# Mutating a minibinder against a YdhG-like protein

The target is a YdhG-like domain-containing protein from Aurantimicrobium.

Target sequence: MNDVVKYNEGSDPTNRPVIDFLFEEFQQALPTATFKVWHGAPVFFLEDIPVVGYQDHKHGVKVLFWSGKDFSEPGLLGIGKHRAAGITYTEVDAINVEDLRRYLRLSSEIIWDYRQLRSQN

Starting binder: SEAFRRMLERAMELAEEIEDDVSEELLDFHVYHYVAMHSTDLSDEEIYEIQRRVREDYRRRRQ

Backbone model:
């Protein structure tokens, strides 16, 4: 069984509908991605590069886009001094699906290829 | 704050798991995304401070 499926099944029952929806939407938007629990949260990878993930929090499900600041999307909140941006969803009915799908498409097009950091090592 | 201290401790543990002769830039990459994913109540300045402290500890251990 995939460890992301186990993570989702063990999530807070309040957040579970949001998590299940996000997992399905991520798979549909990123059909070539692999996914695993990485450092305690589900993360989707394109060619081994992390691009999007989600985490179960007390008051909602946080979605993090590794390159989200570069999307120029006002609906995403930039985090810290680097390139990530996120959004927190509290219920399925409040998710703007058109925006979410656009964010996921951008995450497949605007990628921080950290393999350059590994090659410098 | 309590949230800051808990996250710093977790970030230090993460750095020990990924610290196999990596560049400081790659270390910063991992710490940043970990904190960004697992925290909802830290300021940008607190996230930067966590990165700074993990980086300093890393340098210290290599001297």
């Amino acid at each position: 069984m995939n460890d992301v499926v186990k993570y989702n099944e063990g999530s807070d029952p309040t957040n579970r509908p949001v998590i299940d929806f996000l997992f399905e939407e991520f798979q549909q938007a990123l059909p070539t991605a692999t996914f695993k629990v990485w450092h305690g949260a589900p993360v989707f990878f394109l060619e081994d590069i992390p691009v999007v993930g989600y985490q179960d929090h007390k008051h909602g499900v946080k979605v993090l886009f590794w390159s989200g600041k570069d999307f120029s999307e006002p609906g995403l909140l930039g985090i810290g001094k680097h390139r990530a941006a996120g959004i927190t969803y509290t219920e399925v009915d409040a998710i703007n699906v058109e925006d979410l799908r656009r964010y996921l498409r951008l995450s497949s097009e605007i990628i921080w290829d950290y393999r350059q950091l590994r090659s410098q090592n | 704050s309590e949230a800051f201290r808990r996250m710093l401790e977790r970030a230090m543990e993460l750095a020990e798991e990924i610290e196999d002769d990596v560049s400081e830039e790659l270390l910063d990459f991992h710490v940043y995304h970990y904190v960004a994913m697992h925290s909802t109540d830290l300021s940008d300045e607190e996230i930067y401070e966590i990165q700074r402290r993990v980086r300093e500890d890393y340098r210290r251990r290599r001297q």

All structures here are computed, and every effect on binding is a prediction that no experiment has checked.

## The binder's third helix and preceding loop

Against the starting design, the first reference, the D21N/S39R/Y48F variant loses heavily on predicted affinity. In the reference, binder Ser39 hydrogen-bonds through its backbone to target Lys62, binder Tyr48 grazes target Lys81, and binder Asp21 has no lasting contact. The variant cannot be placed reliably on the target, so the cause stays unresolved.

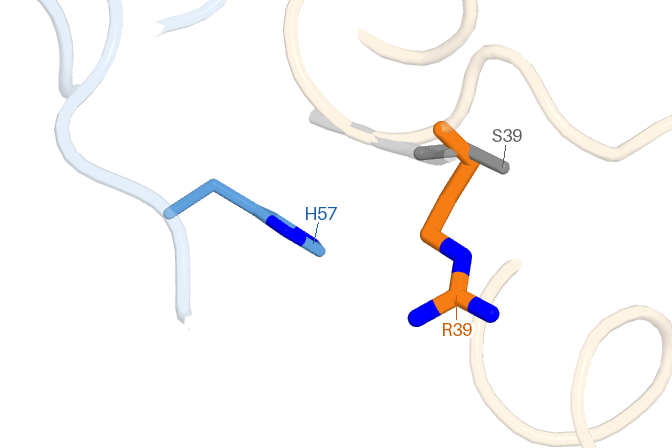
S39R is shown with the old side chain in gray, the new one in orange and target His57 in blue. Here and below, any dashes link polar atoms that lie close in one sampled model; the discussion ignores those that don't recur across predictions.

Predicted binding after Q51T is much weaker. Gln51, on the binder's third helix, hydrogen-bonds to target His82, whereas threonine holds no steady contact, probably because it is too short. A new bond from binder Asp28 to the same histidine apparently does not compensate.

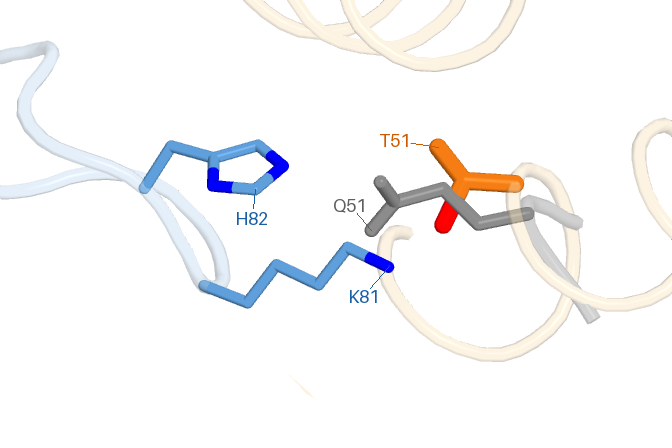
Q51T is shown with target Lys81 and His82.

## The binder's central helix

The L26D variant is expected to leave the binder better able to bind the target, and it becomes the reference. Binder Leu26 lies against target Tyr114 and Leu117, while aspartate keeps only Tyr114. An acid may suit the nearby target Arg115 and Arg118, although no salt bridge appears at this stage. The gain comes despite the loss of binder Gln51's bond to target His82.

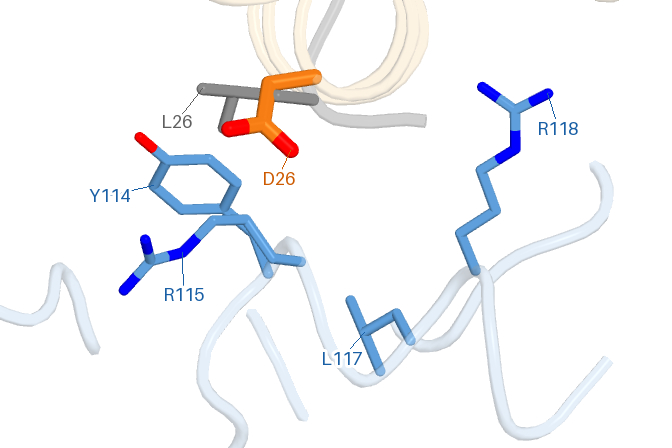
L26D is shown with target Tyr114, Arg115, Leu117 and Arg118.

Against the new reference, the Y32R variant loses by a wide margin on computed affinity. Binder Tyr32 rests on the target loop at Ile79, Gly80, His82 and Ala84, and hydrogen-bonds to the backbone of Ile79 and Ala84. With arginine, no dependable binding arrangement emerges. A flexible, charged chain seems a poor substitute for the flat ring and its hydroxyl.

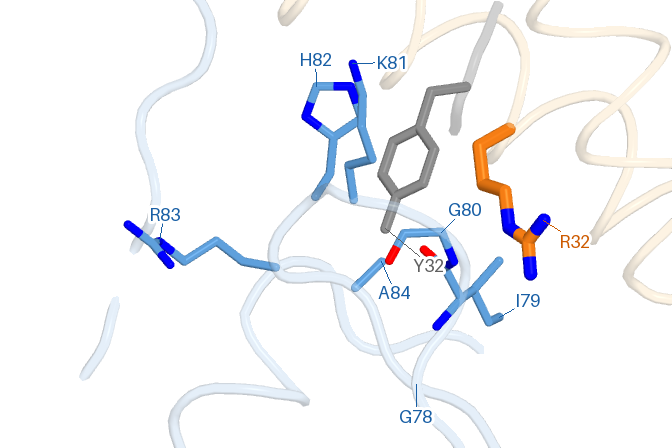
Y32R is shown with the target loop from Gly78 to Ala84.

Modelled binding after A36Y is far weaker. Binder Ala36 nestles against target Leu64 and Ile79, with its backbone bonded to target Lys62. The tyrosine variant yields no trustworthy complex, plausibly because a ring cannot fit where the helix approaches so closely.

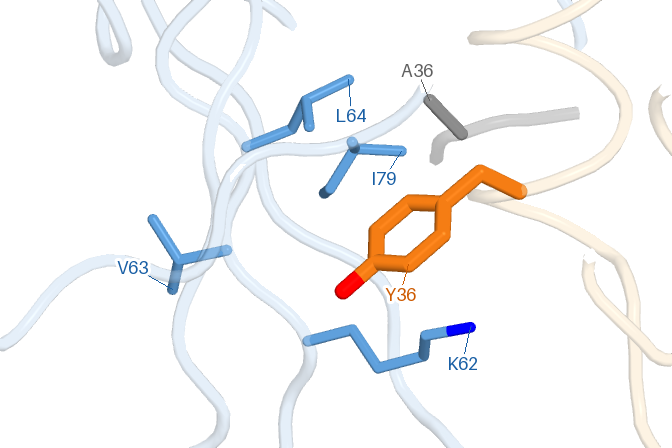
A36Y is shown with target Lys62, Leu64 and Ile79.

The Y32T variant is predicted to leave the binder much less able to bind. Of the tyrosine's target partners, threonine retains only His82, and both bonds to the loop backbone disappear. New contacts elsewhere, including a salt bridge from binder Asp28 to target Lys81, do not rescue it. Together with Y32R, this suggests that the loop needs tyrosine's combination of reach, shape and hydrogen bonding.

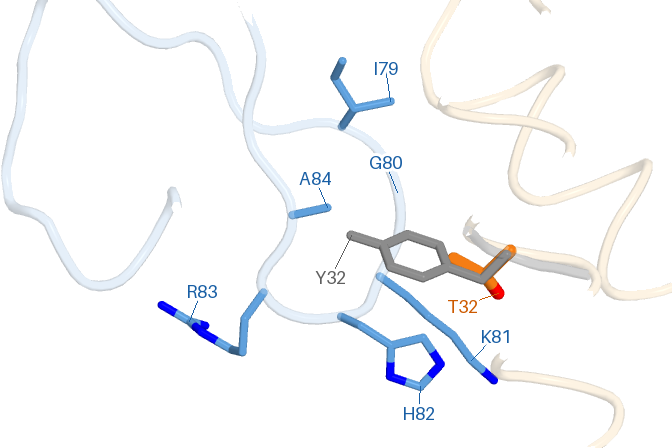
Y32T is shown with target Ile79, Gly80, His82 and Ala84.

Against the reference, the H33S variant wins on predicted affinity and is carried forward. Binder His33 leans on target Trp66. Serine hydrogen-bonds to that tryptophan and also touches target Trp38. One helical turn away, binder Phe29 gains target Trp38, Pro50 and Trp66, though a few contacts elsewhere lapse. The smaller side chain may let the helix settle closer to this aromatic surface.

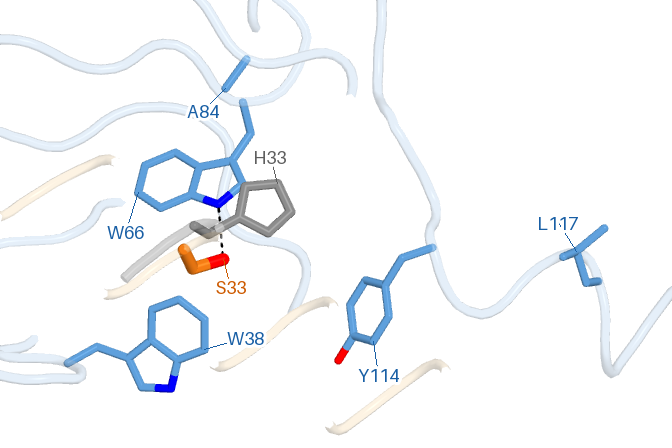
H33S is shown with target Trp38, Trp66 and Tyr114.

## The aromatic surface and its flanks

Computed binding after L14F is about the same, so the reference keeps only L26D and H33S. On the binder's first helix, leucine and phenylalanine both meet target His39. The ring finds no additional partner, and binder His30 loses touch with target Trp38.

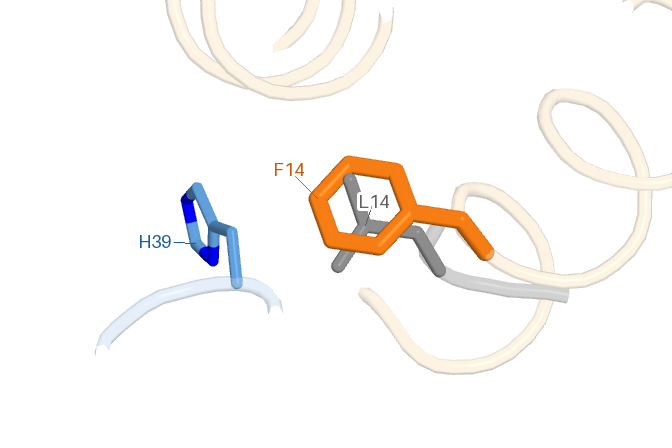
L14F is shown with target His39.

The D26E/F29R/H38R variant is expected to leave the binder far less able to bind. In the reference, binder Phe29 sits among target Trp38, Pro50, Trp66, Trp112 and Tyr114. Binder His38 hydrogen-bonds to target Gln55 and the target His39 backbone, while binder Asp26 only brushes target Tyr114. The variant has no reliable placement. Putting a charge into the aromatic cluster is a likely cost, but the three mutations cannot be separated.

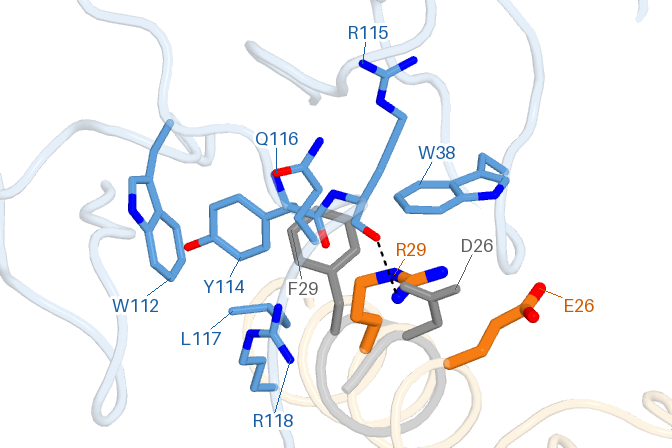
F29R and D26E are shown with target Trp38, Trp112, Tyr114 and Arg118.

Against the reference, the D44N variant loses on modelled affinity. Asp44, on the binder's third helix, touches target Gly80 and bonds to its backbone. Asparagine preserves both interactions and adds target Ile79, while binder Ile47 slips off target Gly80. These small shifts do not clearly explain the loss.

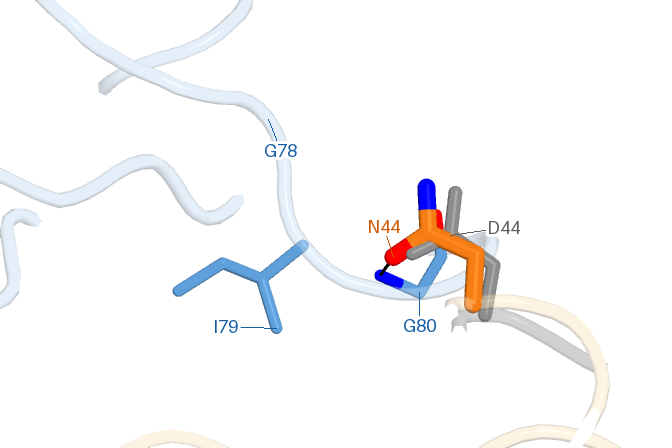
D44N is shown with target Gly78, Ile79 and Gly80.

## The target's strands and neighbouring loops

Predicted binding after H30I/A36M/Q51E is much weaker. Binder Ile30 gives up histidine's hydrogen bond to target His39 and its contact with target Trp38. Binder Met36 keeps alanine's contacts and adds target Ile79. Binder Gln51, bonded to target His82 again in this reference, becomes a glutamate that pairs with target Lys81 instead. Lost hydrogen bonds or crowding at position 36 could each contribute.

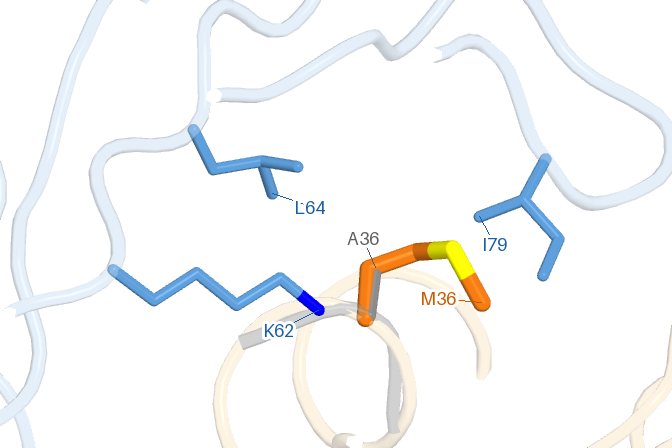
A36M is shown with target Lys62, Leu64 and Ile79.

The M37V variant is computed to leave the binder less able to bind. Met37, near the end of the binder's central helix, reaches target Ala41, Val43, Leu64 and Trp66. Valine keeps the backbone bond to target His57 but trades the first two partners for target Gln55. Its short, branched side chain probably fills this hydrophobic patch less well, and valine is generally less suited to helices.

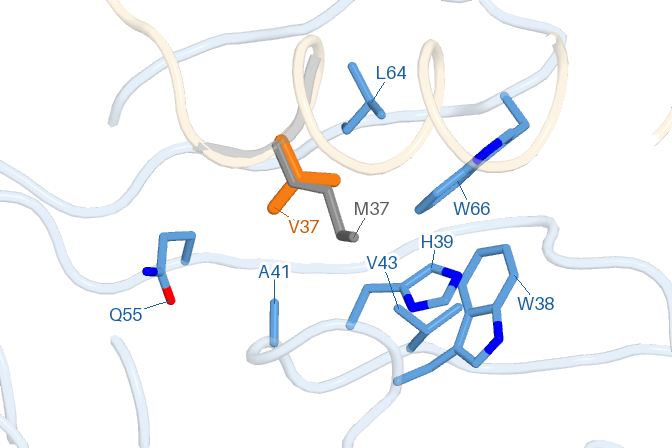
M37V is shown with target Ala41, Val43, Gln55, Leu64 and Trp66.

Against the reference, the S39E/I47Y/Y48F variant loses heavily on predicted affinity. Binder Glu39 lacks serine's backbone bond to target Lys62 and only skims the surface. Binder Tyr47 and Phe48 still lie along target Gly80 and Lys81, but binder His38 loses its hold on target Gln55. Both variants that replace Ser39 fare poorly, hinting at a sensitive loop, yet both also carry Y48F.

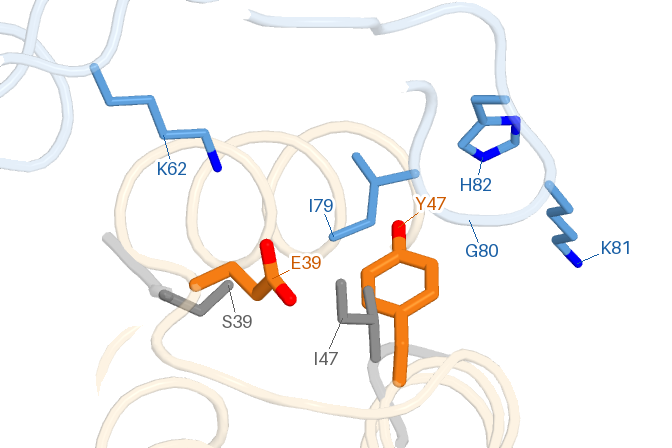
I47Y and S39E are shown with target Lys62, Gly80 and Lys81.

Modelled binding after D26L/S33H/T40V is weaker. The first two mutations undo the changes carried so far. Restoring binder His33 removes the hydrogen bond to target Trp66, and binder positions 29 and 33 both lose target Trp38. Binder Val40 meets target His57 just as threonine does. The result fits the earlier gains, without isolating any mutation.

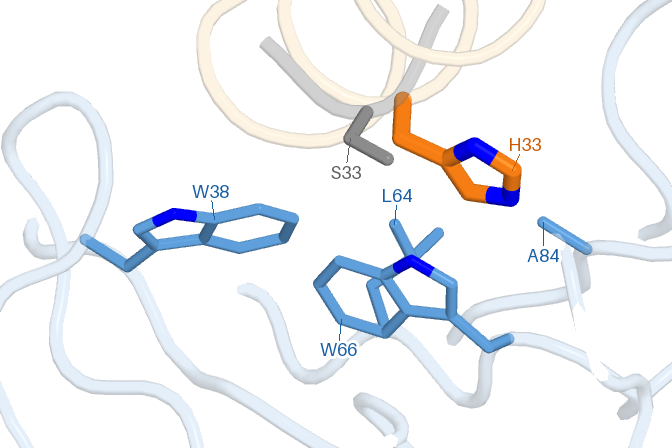
S33H is shown with target Trp38, Leu64 and Trp66.

The S23E/M37F/T40Y variant is predicted to leave the binder less able to bind. Binder position 23 has no stable contact either way. Binder Phe37 spreads onto target Gly53, Tyr54 and Gln55 but loses methionine's backbone bond to target His57. Binder Tyr40 keeps that histidine and adds target Lys62. Broader contact brings no benefit here, perhaps because the rings displace the end of the helix.

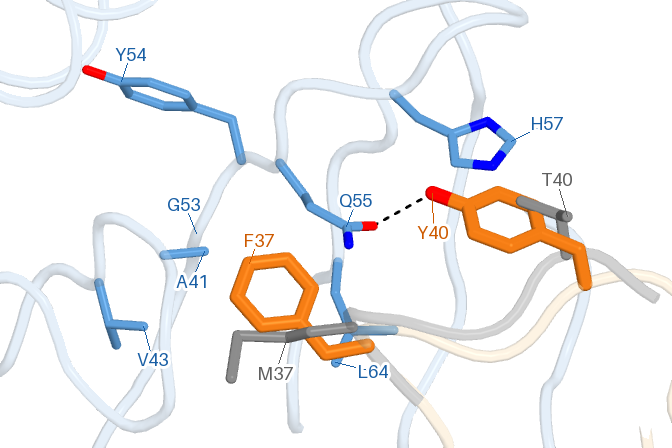
M37F and T40Y are shown with target Gly53, Tyr54, Gln55 and His57.

Against the reference, the S33M variant loses by a large margin on computed affinity. Binder Met33 still touches target Trp38 and Trp66, but serine's hydrogen bond is gone. Since histidine also does worse than serine, this site appears to favor a small side chain that can bond to the tryptophan.

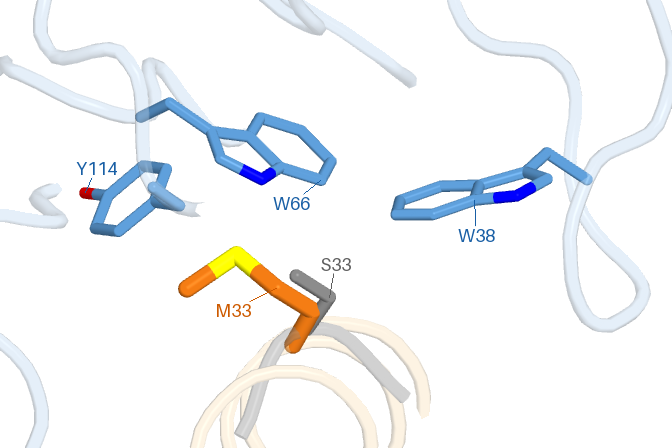
S33M is shown with target Trp38, Trp66 and Tyr114.

Predicted binding after L14F/D44N/Y48N is stronger, and this variant becomes the reference. Binder Phe14 stays on target His39. Binder Asn44 bonds to the backbone of target Gly78 as well as Gly80. Binder Asn48 bonds to the backbone of target Lys81, a residue that tyrosine merely rests against. Alone, L14F is neutral and D44N unfavorable, so the gain probably comes from Y48N or from the combination, with two amides gripping one loop. It arises even though binder Arg55 now sits near the similarly charged target Lys81.

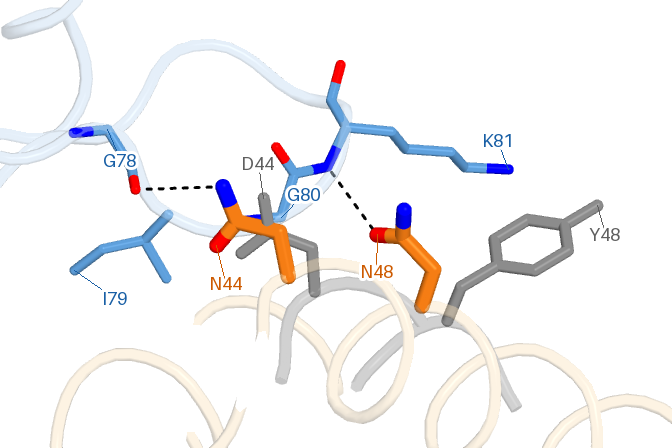
D44N and Y48N are shown with target Gly78, Ile79, Gly80 and Lys81.

## The whole interface

The best design carries L14F, L26D, H33S, D44N and Y48N. It is predicted to bind far more strongly than the starting binder, and its interface is modelled with confidence.

Final binder: SEAFRRMLERAMEFAEEIEDDVSEEDLDFHVYSYVAMHSTDLSNEEINEIQRRVREDYRRRRQ

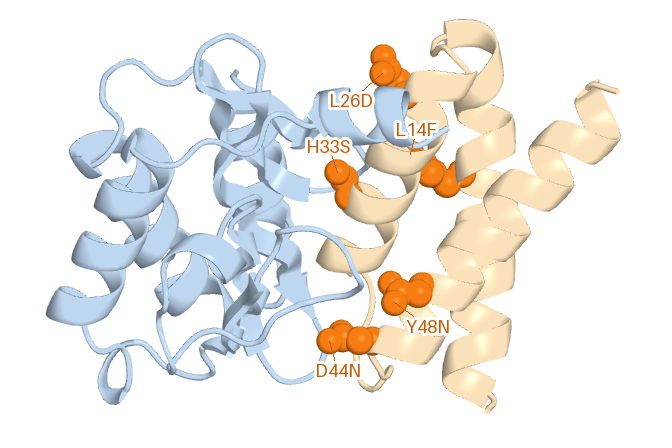
The final complex is shown with the target in pale blue, the binder in pale orange and the mutated side chains as orange spheres.

The predictions favor an interface carried by the binder's central helix. Its Phe29 supplies a hydrophobic ring for the target's aromatic cluster, and its Tyr32 bonds to the backbone of target Ile79 and Ala84. Small side chains suit the close approaches, with binder Ser33 at target Trp66 and binder Ala36 at target Leu64. At binder position 37, flexible methionine is preferred to valine.

Around this core, the predictions favor polar partners. Binder Asp26 forms a salt bridge with target Arg118 in the final model, binder His30 and His38 bond to target His39, and binder Ser39 keeps its backbone bond to target Lys62. On the binder's third helix, Asn44 and Asn48 together engage the target backbone from Gly78 to Lys81, while binder Gln51 reaches target His82.

The binder changes to avoid, on these predictions, are replacing Tyr32, adding bulk at positions 33 or 36, shortening Met37 or Gln51, and introducing Asn44 alone. Charged side chains at positions 29 and 39 also look unfavorable, though that evidence comes only from combined mutations.